Antibody variants against a Paenibacillus cyclophilin-like domain

Target, from a cyclophilin-like domain-containing protein of Paenibacillus sp. Soil522: MIKLILDNEEIIVSMYDNPTSRDLVSMLPLTLSFEEFAGKEKISYLSRKLSTESAPLNGPSVGDFAYYSPWGNLAIFYKDSGTAGNGLIVLGEIKSGKEHLANVRENFTLTIERMD

Starting antibody Fv: VH: QVQLKESGPGLVAPSQSLSITCTVSGFSLTIHIINWVRQPPEKGLEWLGMIKRFGETTYNSALKSRLSITKDNSKSQVFLKMNSLQTDDTARYYCAMQKLNRGLPYWGQGTLVTVSA VL: NIMMTQSPSSLAVSAGEKVTMSCKSSQSVFNSVHGLNWLAWYQQKPGQSPKLLIYWASRRASGVPDRFTGSGSGTDFTLTINSVQTEDLAVYYCHQSYDGGTFGGGTKLEIK

Predicted starting complex, target first:
């Protein structure tokens, strides 16, 4: 489990166990700037690539927390997901708090931390 | 303000190498992709290649053996090298900033390179 | 390289008329992950650098007049100018960024 903190609101993410999700967790805590993409995802650029070896390709679903390797970004899908495609690695899914993201139109900052 | 400016040699002899520098300001090379595009006189646009955030490069397959794109993030510079120039490599050479896959919203003014004996 | 084919190569119209031009790719430029087409349109006026008009096939770039409309999906794309103005004299290029990048050959628009 990890938490994403937005203006004292918490978004709880259940992490899958794959090489990419473990690599992200190894970087925590992080404070990252997020921006809107296409009215359906919030994205943030990582300072380095994550490991993508052996990670299964899954289709994104609303509520997915993912890494898109071609751009080197984290992605949170909050509306109208796409389908599985090359370079998308789903890291986990939002368990609670996703409503805090849907109405944010401006750039914003998340602090990403491990939970206990 | 986003700006891109190409600086090149102007005139190059056949069989020699071309080196062009794109100096950028108003954005970070650690975030945005830089594309190189050329336009021969009275002809259309030809994409040459790009360099991504972490230094990965992709080239036009027809020109790949002659091209090298590198960058220095700290100097805000991107470099195009092209080997074995011929007269049909005469063109205006542009660098352009790619904002993800939102197209190329910012272009330099281009630099003319003439390949002549 | 994905081949991009534009038609017509040139056309001339009077101001106020509707103009439609075509761009076809040799393979789909639709990205399933994002649900978007990696297709853009550029205007290049004489002596100028290209200017982005449309991205994601149909989204107007900032400051682009609403007379410019992009449409299409997959391999077939259209740029429409609903009421051509005299300042629209230019060559128009399509561009894919699905796999590397490739420009179409251009459509030259002249105003009678």
């Amino acid at each position: 489990m990890i938490k994403l903190i937005l203006d004292n609101e918490e978004i709880i993410v259940s992490m899958y166990d794959n090489p990419t999700s473990r690599d992200l967790v190894s970087m925590l805590p992080l404070t990252l700037s997020f921006e809107e993409f296409a009215g359906k995802e919030k994205i943030s650029y990582l300072s380095r690539k994550l490991s993508t070896e052996s990670a299964p390709l899954n289709g994104p679903s609303v509520g997915d927390f993912a890494y898109y390797s071609p751009w080197g970004n984290l992605a949170i899908f909050y509306k109208d997901s796409g389908t599985a495609g090359n370079g998308l690695i789903v890291l986990g899914e939002i368990k609670s708090g996703k409503e805090h993201l849907a109405n944010v139109r401006e750039n914003f900052t998340l602090t990403i931390e491990r939970m206990d | 303000q986003v700006q891109l400016k190409e600086s090149g040699p102007g005139l190059v002899a056949p069989s020699q190498s071309l080196s062009i520098t794109c100096t950028v300001s108003g954005f970070s090379l650690t975030i945005h992709i830089i594309n190189w595009v050329r336009q021969p006189p009275e002809k259309g646009l030809e994409w040459l290649g790009m360099i991504k955030r972490f230094g990965e490069t992709t080239y036009n397959s027809a020109l790949k053996s002659r091209l090298s794109i590198t960058k220095d993030n700290s100097k805000s510079q991107v470099f195009l090298k092209m080997n074995s120039l011929q007269t049909d490599d005469t063109a205006r050479y542009y660098c352009a900033m790619q904002k993800l896959n939102r197209g190329l919203p910012y272009w330099g003014q281009g630099t003319l390179v003439t390949v002549s004996a | 390289n994905i081949m991009m084919t534009q038609s017509p190569s040139s056309l001339a119209v009077s101001a106020g008329e509707k103009v439609t031009m075509s761009c076809k790719s040799s393979q789909s430029v639709f990205n399933s992950v994002h649900g978007l087409n990696w297709l853009a349109w550029y205007q290049q006026k004489p002596g100028q650098s290209p200017k982005l008009l449309i991205y994601w096939a149909s989204r107007r770039a900032s400051g682009v007049p609403d007379r410019f409309t992009g449409s299409g999906s997959g391999t077939d794309f259209t740029l429409t100018i609903n009421s051509v103005q005299t300042e629209d004299l230019a060559v128009y290029y399509c561009h894919q960024s699905y796999d590397g990048g490739t420009f179409g050959g251009g459509t030259k628009l002249e105003i009678k």

The site combined strand residues, including target Phe37, Tyr45 and Tyr68, with loops bearing Trp71, Leu46 to Lys49 and Ser81 to Asn86. The heavy chain covered the Tyr45 side, the light chain covered the Tyr68 side, and both reached Phe37 and Trp71.

All structures and binding effects here came from computation, not experiment. Numbering is sequential along each chain. Each mutant was compared with the parent, the best design up to that point.

1. Light V33Q was predicted to diminish binding sharply. Valine had nestled against target Tyr68, Gly85 and Leu88, and the mutant could not be docked reliably. A longer, polar side chain probably suited this hydrophobic patch poorly.

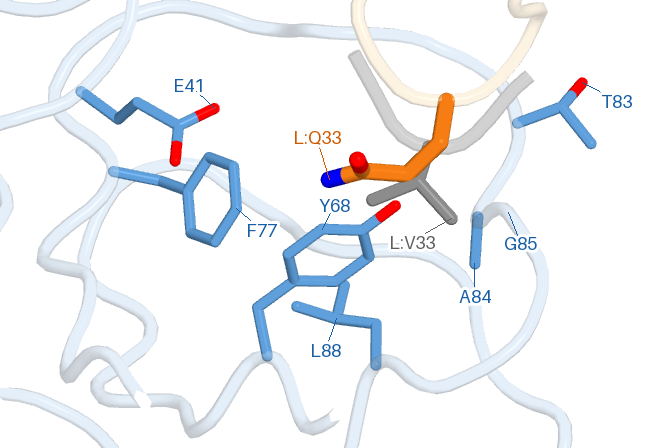
Light V33Q near target Tyr68, Gly85 and Leu88, with the old side chain gray, the new one orange and target residues blue. Only one of the repeated predictions is pictured each time, with dashes for its possible hydrogen bonds; the text goes by what most predictions agree on, which may be fewer bonds.

2. Light L36K came out far behind in the prediction. Leucine had rested on target Phe37, whereas the lysine mutant had no dependable placement. Putting a charge where a hydrocarbon had covered the ring may have been costly.

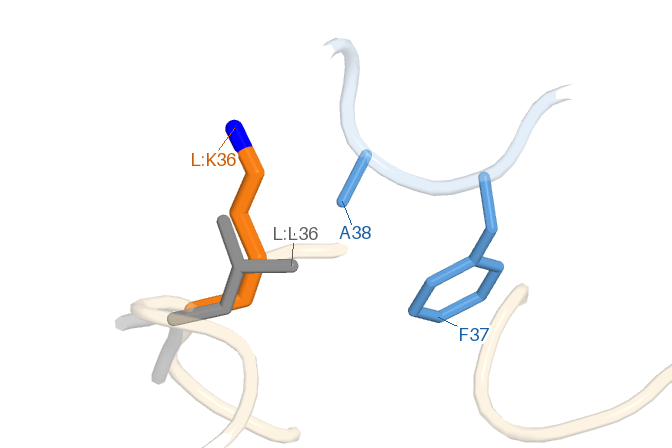
Light L36K near target Phe37 and Ala38.

3. Heavy L100Q + light H34Y was predicted to bind much worse. Both old side chains had touched target Phe37 and Trp71, with the leucine also reaching Tyr45 and the histidine Tyr68. The modelled complex became uncertain, and neither swap could be singled out.

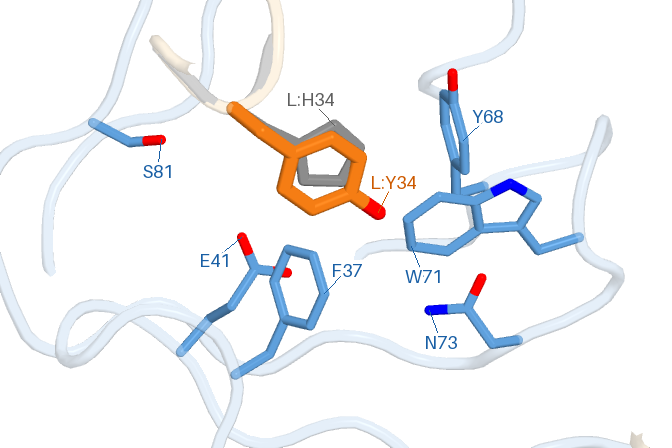
Light H34Y near target Phe37, Tyr68 and Trp71.

4. Heavy K52S + light N31Y was predicted to impair binding severely, and no convincing complex emerged. Heavy Lys52 had made no lasting target contact, while light Asn31 had hydrogen-bonded to target Tyr68. Replacing that small amide with a bulky ring was the more obvious suspect, although the lysine could have mattered indirectly.

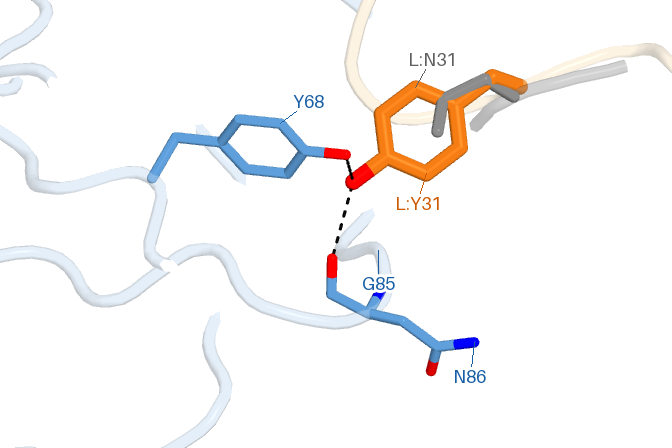
Light N31Y near target Tyr68, Gly85 and Asn86.

5. Heavy L100I + light L36M came out behind in the prediction. Isoleucine kept target Tyr45 and Trp71 but lost Phe37, while methionine retained Phe37 and added Ala38. Heavy Asn101 also lost its hydrogen bond to Trp71. Both swaps conserved hydrophobicity, which suggested that shape mattered too.

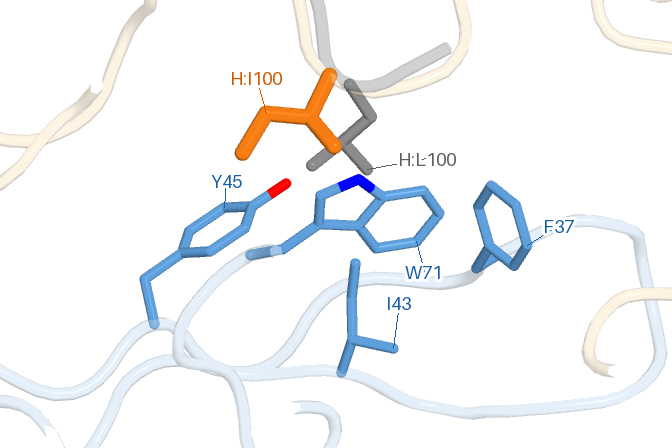
Heavy L100I near target Phe37, Tyr45 and Trp71.

6. Heavy I31N + light W38E was predicted to bind far worse, leaving the binding geometry unresolved. The isoleucine had lain against target Tyr45 and the tryptophan against Trp71. Each swap put a polar group where a nonpolar surface had met an aromatic ring, so either could have been responsible.

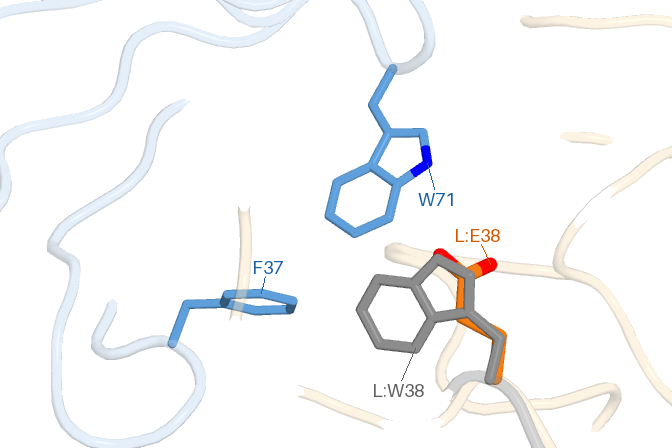
Light W38E near target Phe37 and Trp71.

7. Light N31I + W56L was predicted to diminish binding greatly. Isoleucine could not reproduce the asparagine's hydrogen bond to target Tyr68, and leucine lacked the broad ring that had covered Phe37 and Ala38. With no trustworthy model of the complex, the two effects remained inseparable.

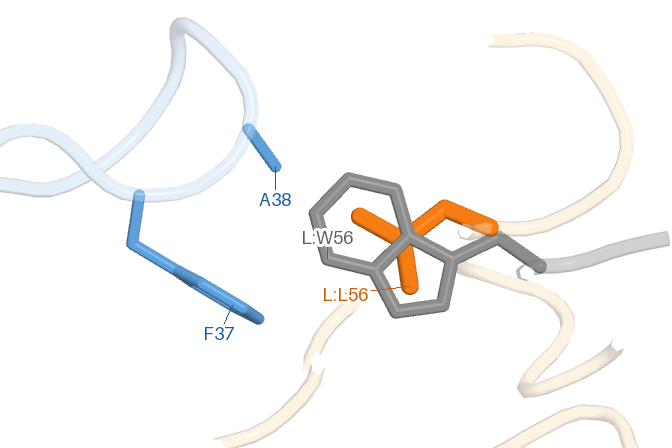
Light W56L near target Phe37 and Ala38.

8. Light H34F fell far behind in the prediction and could not be positioned with confidence. Histidine had sat among target Phe37, Tyr68 and Trp71, with a backbone hydrogen bond linking it to Lys40. Aromaticity alone was apparently insufficient, perhaps because the site favored a smaller, polar ring. Tyrosine here may likewise have contributed to the outcome of mutant 3.

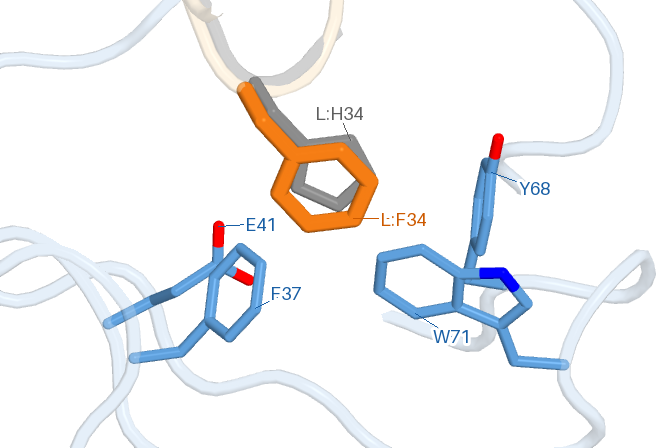
Light H34F near target Phe37, Glu41, Tyr68 and Trp71.

9. Heavy L100N was predicted to improve binding and became the parent. Asparagine kept leucine's contacts with target Phe37 and Trp71 but met Tyr45 through a hydrogen bond. Neighboring heavy Lys99 gained a salt bridge to target Glu35 and contact with Tyr45. Removing a bulky aliphatic side chain may have let CDR-H3 settle more favorably.

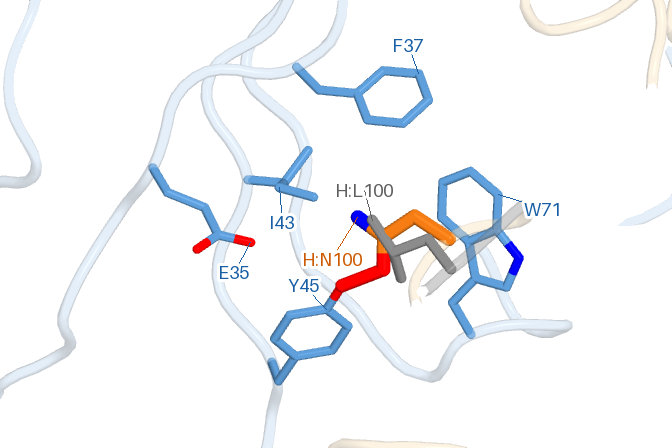
Heavy L100N near target Glu35, Phe37, Tyr45 and Trp71.

10. Heavy R53F + light W38F was predicted to impair binding heavily, and the docking became unreliable. Arginine had leaned on target Tyr45 and hydrogen-bonded to the backbone of Leu46, Trp71 and Gly72, bonds a phenylalanine side chain cannot make. The light swap also shrank the ring against Trp71, so the cause was not isolated.

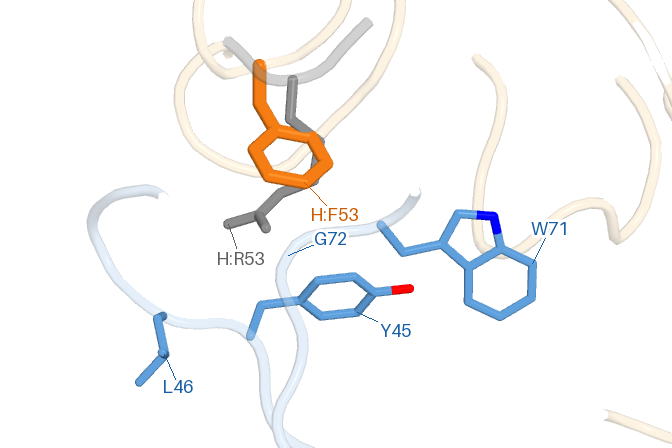
Heavy R53F near target Tyr45, Leu46, Trp71 and Gly72.

11. Heavy N101G + R102Y came out ahead in the prediction, and both swaps were carried forward. Glycine gave up asparagine's hydrogen bond and packing with target Trp71, only brushing that residue and Phe37. Tyrosine lay against Phe37, whereas arginine had by then merely grazed Glu36. Heavy Glu56 and Lys99 lost their salt bridges, and Lys99 left Tyr45. New aromatic packing, perhaps helped by glycine's flexibility, may have outweighed these losses.

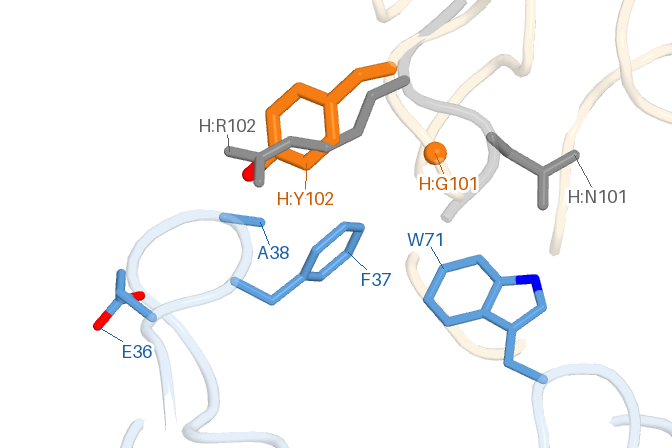
Heavy N101G + R102Y near target Glu36, Phe37 and Trp71.

12. Heavy E56D + light F30L left predicted binding about the same, so the parent stayed. Aspartate formed a salt bridge with target Lys49 that glutamate no longer held, and neither residue at light position 30 engaged the target steadily. The bridge brought no evident net gain, possibly because water competes well for exposed charges.

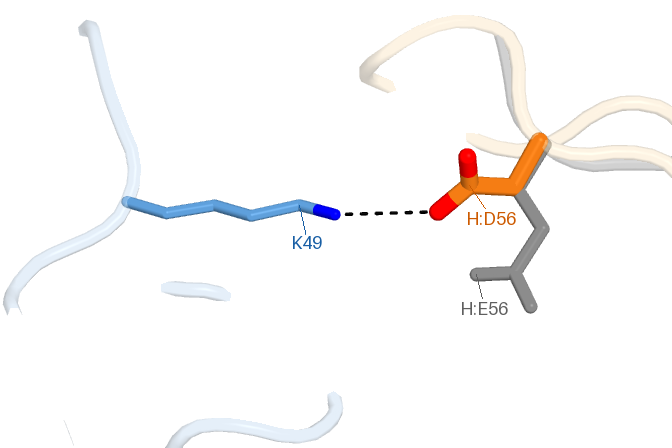
Heavy E56D near target Lys49.

13. Heavy P105Q + light W38F was predicted to boost binding and became the parent. Neither proline nor glutamine made steady target contact. Phenylalanine kept tryptophan's contact with target Trp71 but dropped the one with Phe37. Elsewhere, heavy Glu56 and Lys99 regained their salt bridges to Lys49 and Glu35, and heavy Asn100 settled against Tyr45. The benefit may have been indirect and could not be credited to either swap. Tolerance of W38F here pointed toward R53F as the problem in mutant 10, although the parents differed.

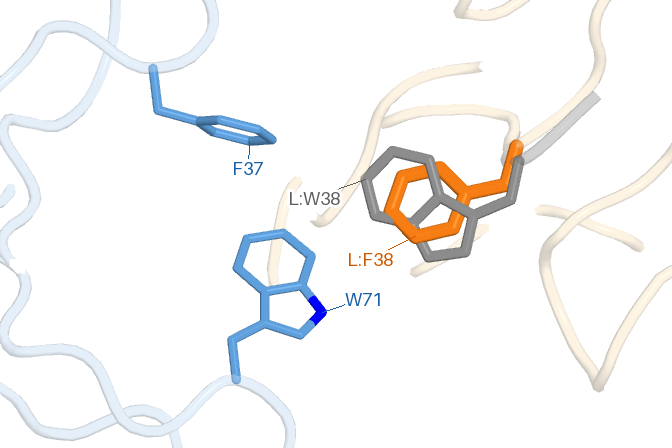
Light W38F near target Phe37 and Trp71.

14. Heavy N100A came out level in the prediction and was not adopted. Alanine still touched target Trp71 but lost asparagine's hydrogen bond and packing with Tyr45. Those contacts therefore seemed dispensable, and a compact side chain may have mattered more than the amide.

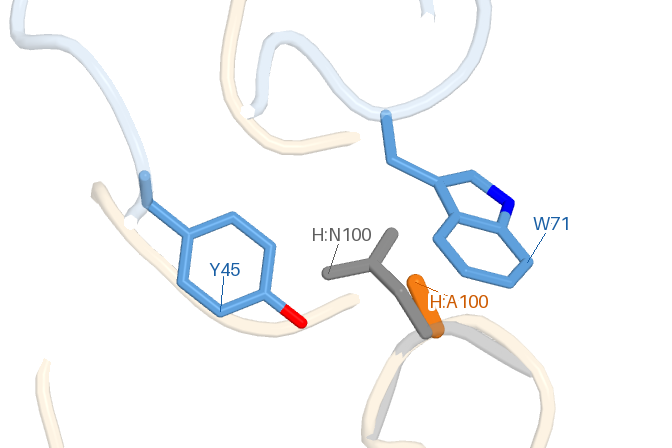
Heavy N100A near target Tyr45 and Trp71.

15. Heavy E56I + light L36N was predicted to bind much worse. Isoleucine forfeited the salt bridge and only skimmed target Lys49, while asparagine replaced leucine's packing on Phe37 with glancing contact there and at Ala38. Since the bridge had seemed to add little in mutant 12, losing the leucine was the likelier cause.

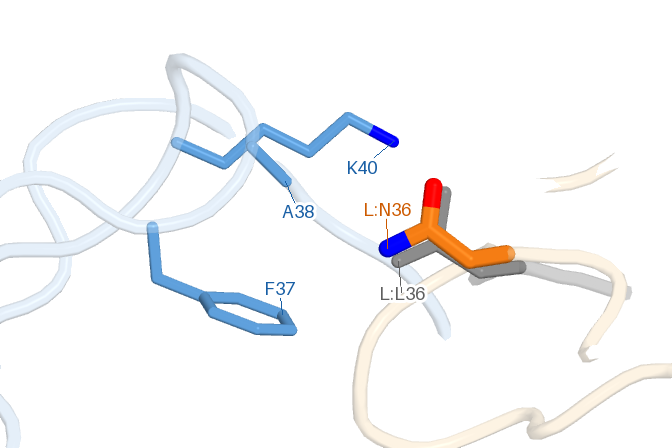
Light L36N near target Phe37, Ala38 and Lys40.

16. Light G35S made little difference to predicted binding, and the parent was retained. Like glycine, serine lay at the fringe of target Lys40 and Gly82, and it also brushed Ser81. Light His34 gained a hydrogen bond to target Glu41, but the contacts did not explain why this brought no benefit.

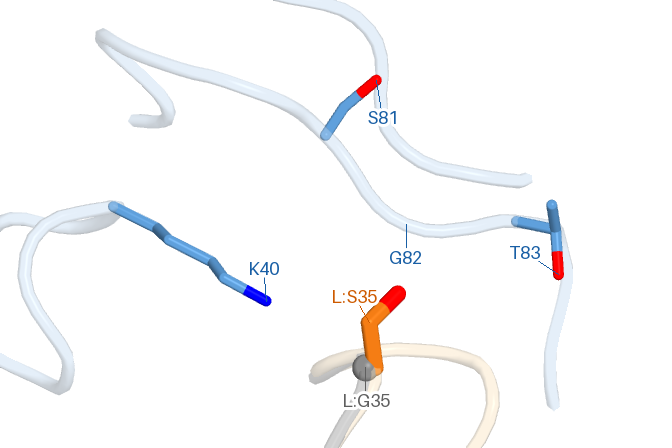
Light G35S near target Lys40, Ser81 and Gly82.

17. Heavy F54P was predicted to diminish binding and was not kept. Phenylalanine had stretched along target Ser47, Arg48 and Lys49, while proline held no steady contact. Heavy Arg53 also lost its packing on Tyr45, suggesting that proline both removed a useful surface and disturbed CDR-H2.

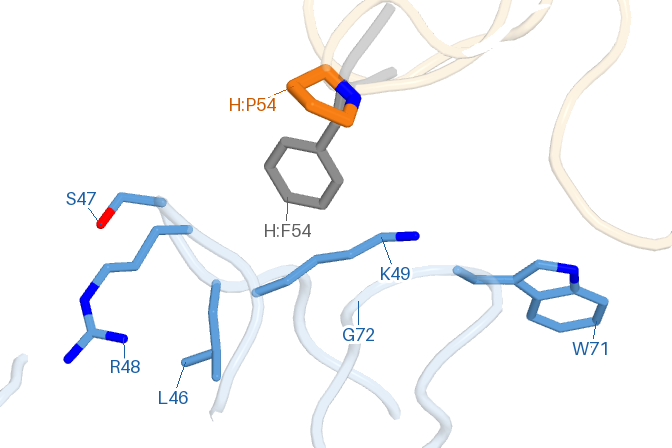
Heavy F54P near target Ser47, Arg48 and Lys49.

The best design was mutant 13, carrying heavy L100N + N101G + R102Y + P105Q and light W38F. It was predicted to bind far better than the starting antibody, with a confidently modelled interface.

Final design: VH: QVQLKESGPGLVAPSQSLSITCTVSGFSLTIHIINWVRQPPEKGLEWLGMIKRFGETTYNSALKSRLSITKDNSKSQVFLKMNSLQTDDTARYYCAMQKNGYGLQYWGQGTLVTVSA VL: NIMMTQSPSSLAVSAGEKVTMSCKSSQSVFNSVHGLNFLAWYQQKPGQSPKLLIYWASRRASGVPDRFTGSGSGTDFTLTINSVQTEDLAVYYCHQSYDGGTFGGGTKLEIK

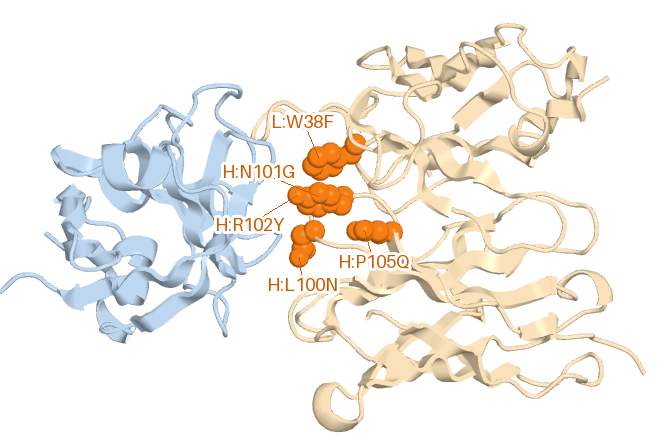
The final complex, with the target pale blue, the antibody pale orange and side chains that differ from the start shown as orange spheres.

Overall, the predictions favored close coverage of the target's aromatic residues. On the light chain, that meant compact, hydrophobic Val33 against Tyr68 and Leu88, and His34 among Phe37, Tyr68 and Trp71. Evidence from paired swaps also supported keeping light Asn31 as a hydrogen-bond partner for Tyr68. Target Phe37 was best served by light Leu36 and Trp56 with heavy Tyr102, and Trp71 by an aromatic at light position 38, where phenylalanine sufficed.

On the heavy chain, the predictions favored Phe54 along the Ser47 to Lys49 loop, a small residue at position 100, and Gly101 together with Tyr102. Hydrophobic Ile31 on Tyr45 and Arg53 bonding to the target backbone also appeared worth keeping, though neither was tested alone. Salt bridges from heavy Glu56 and Lys99 came and went and seemed secondary. The predictions argued against glutamine at light 33, larger rings at light 34, polar or charged residues at light 36, and proline at heavy 54.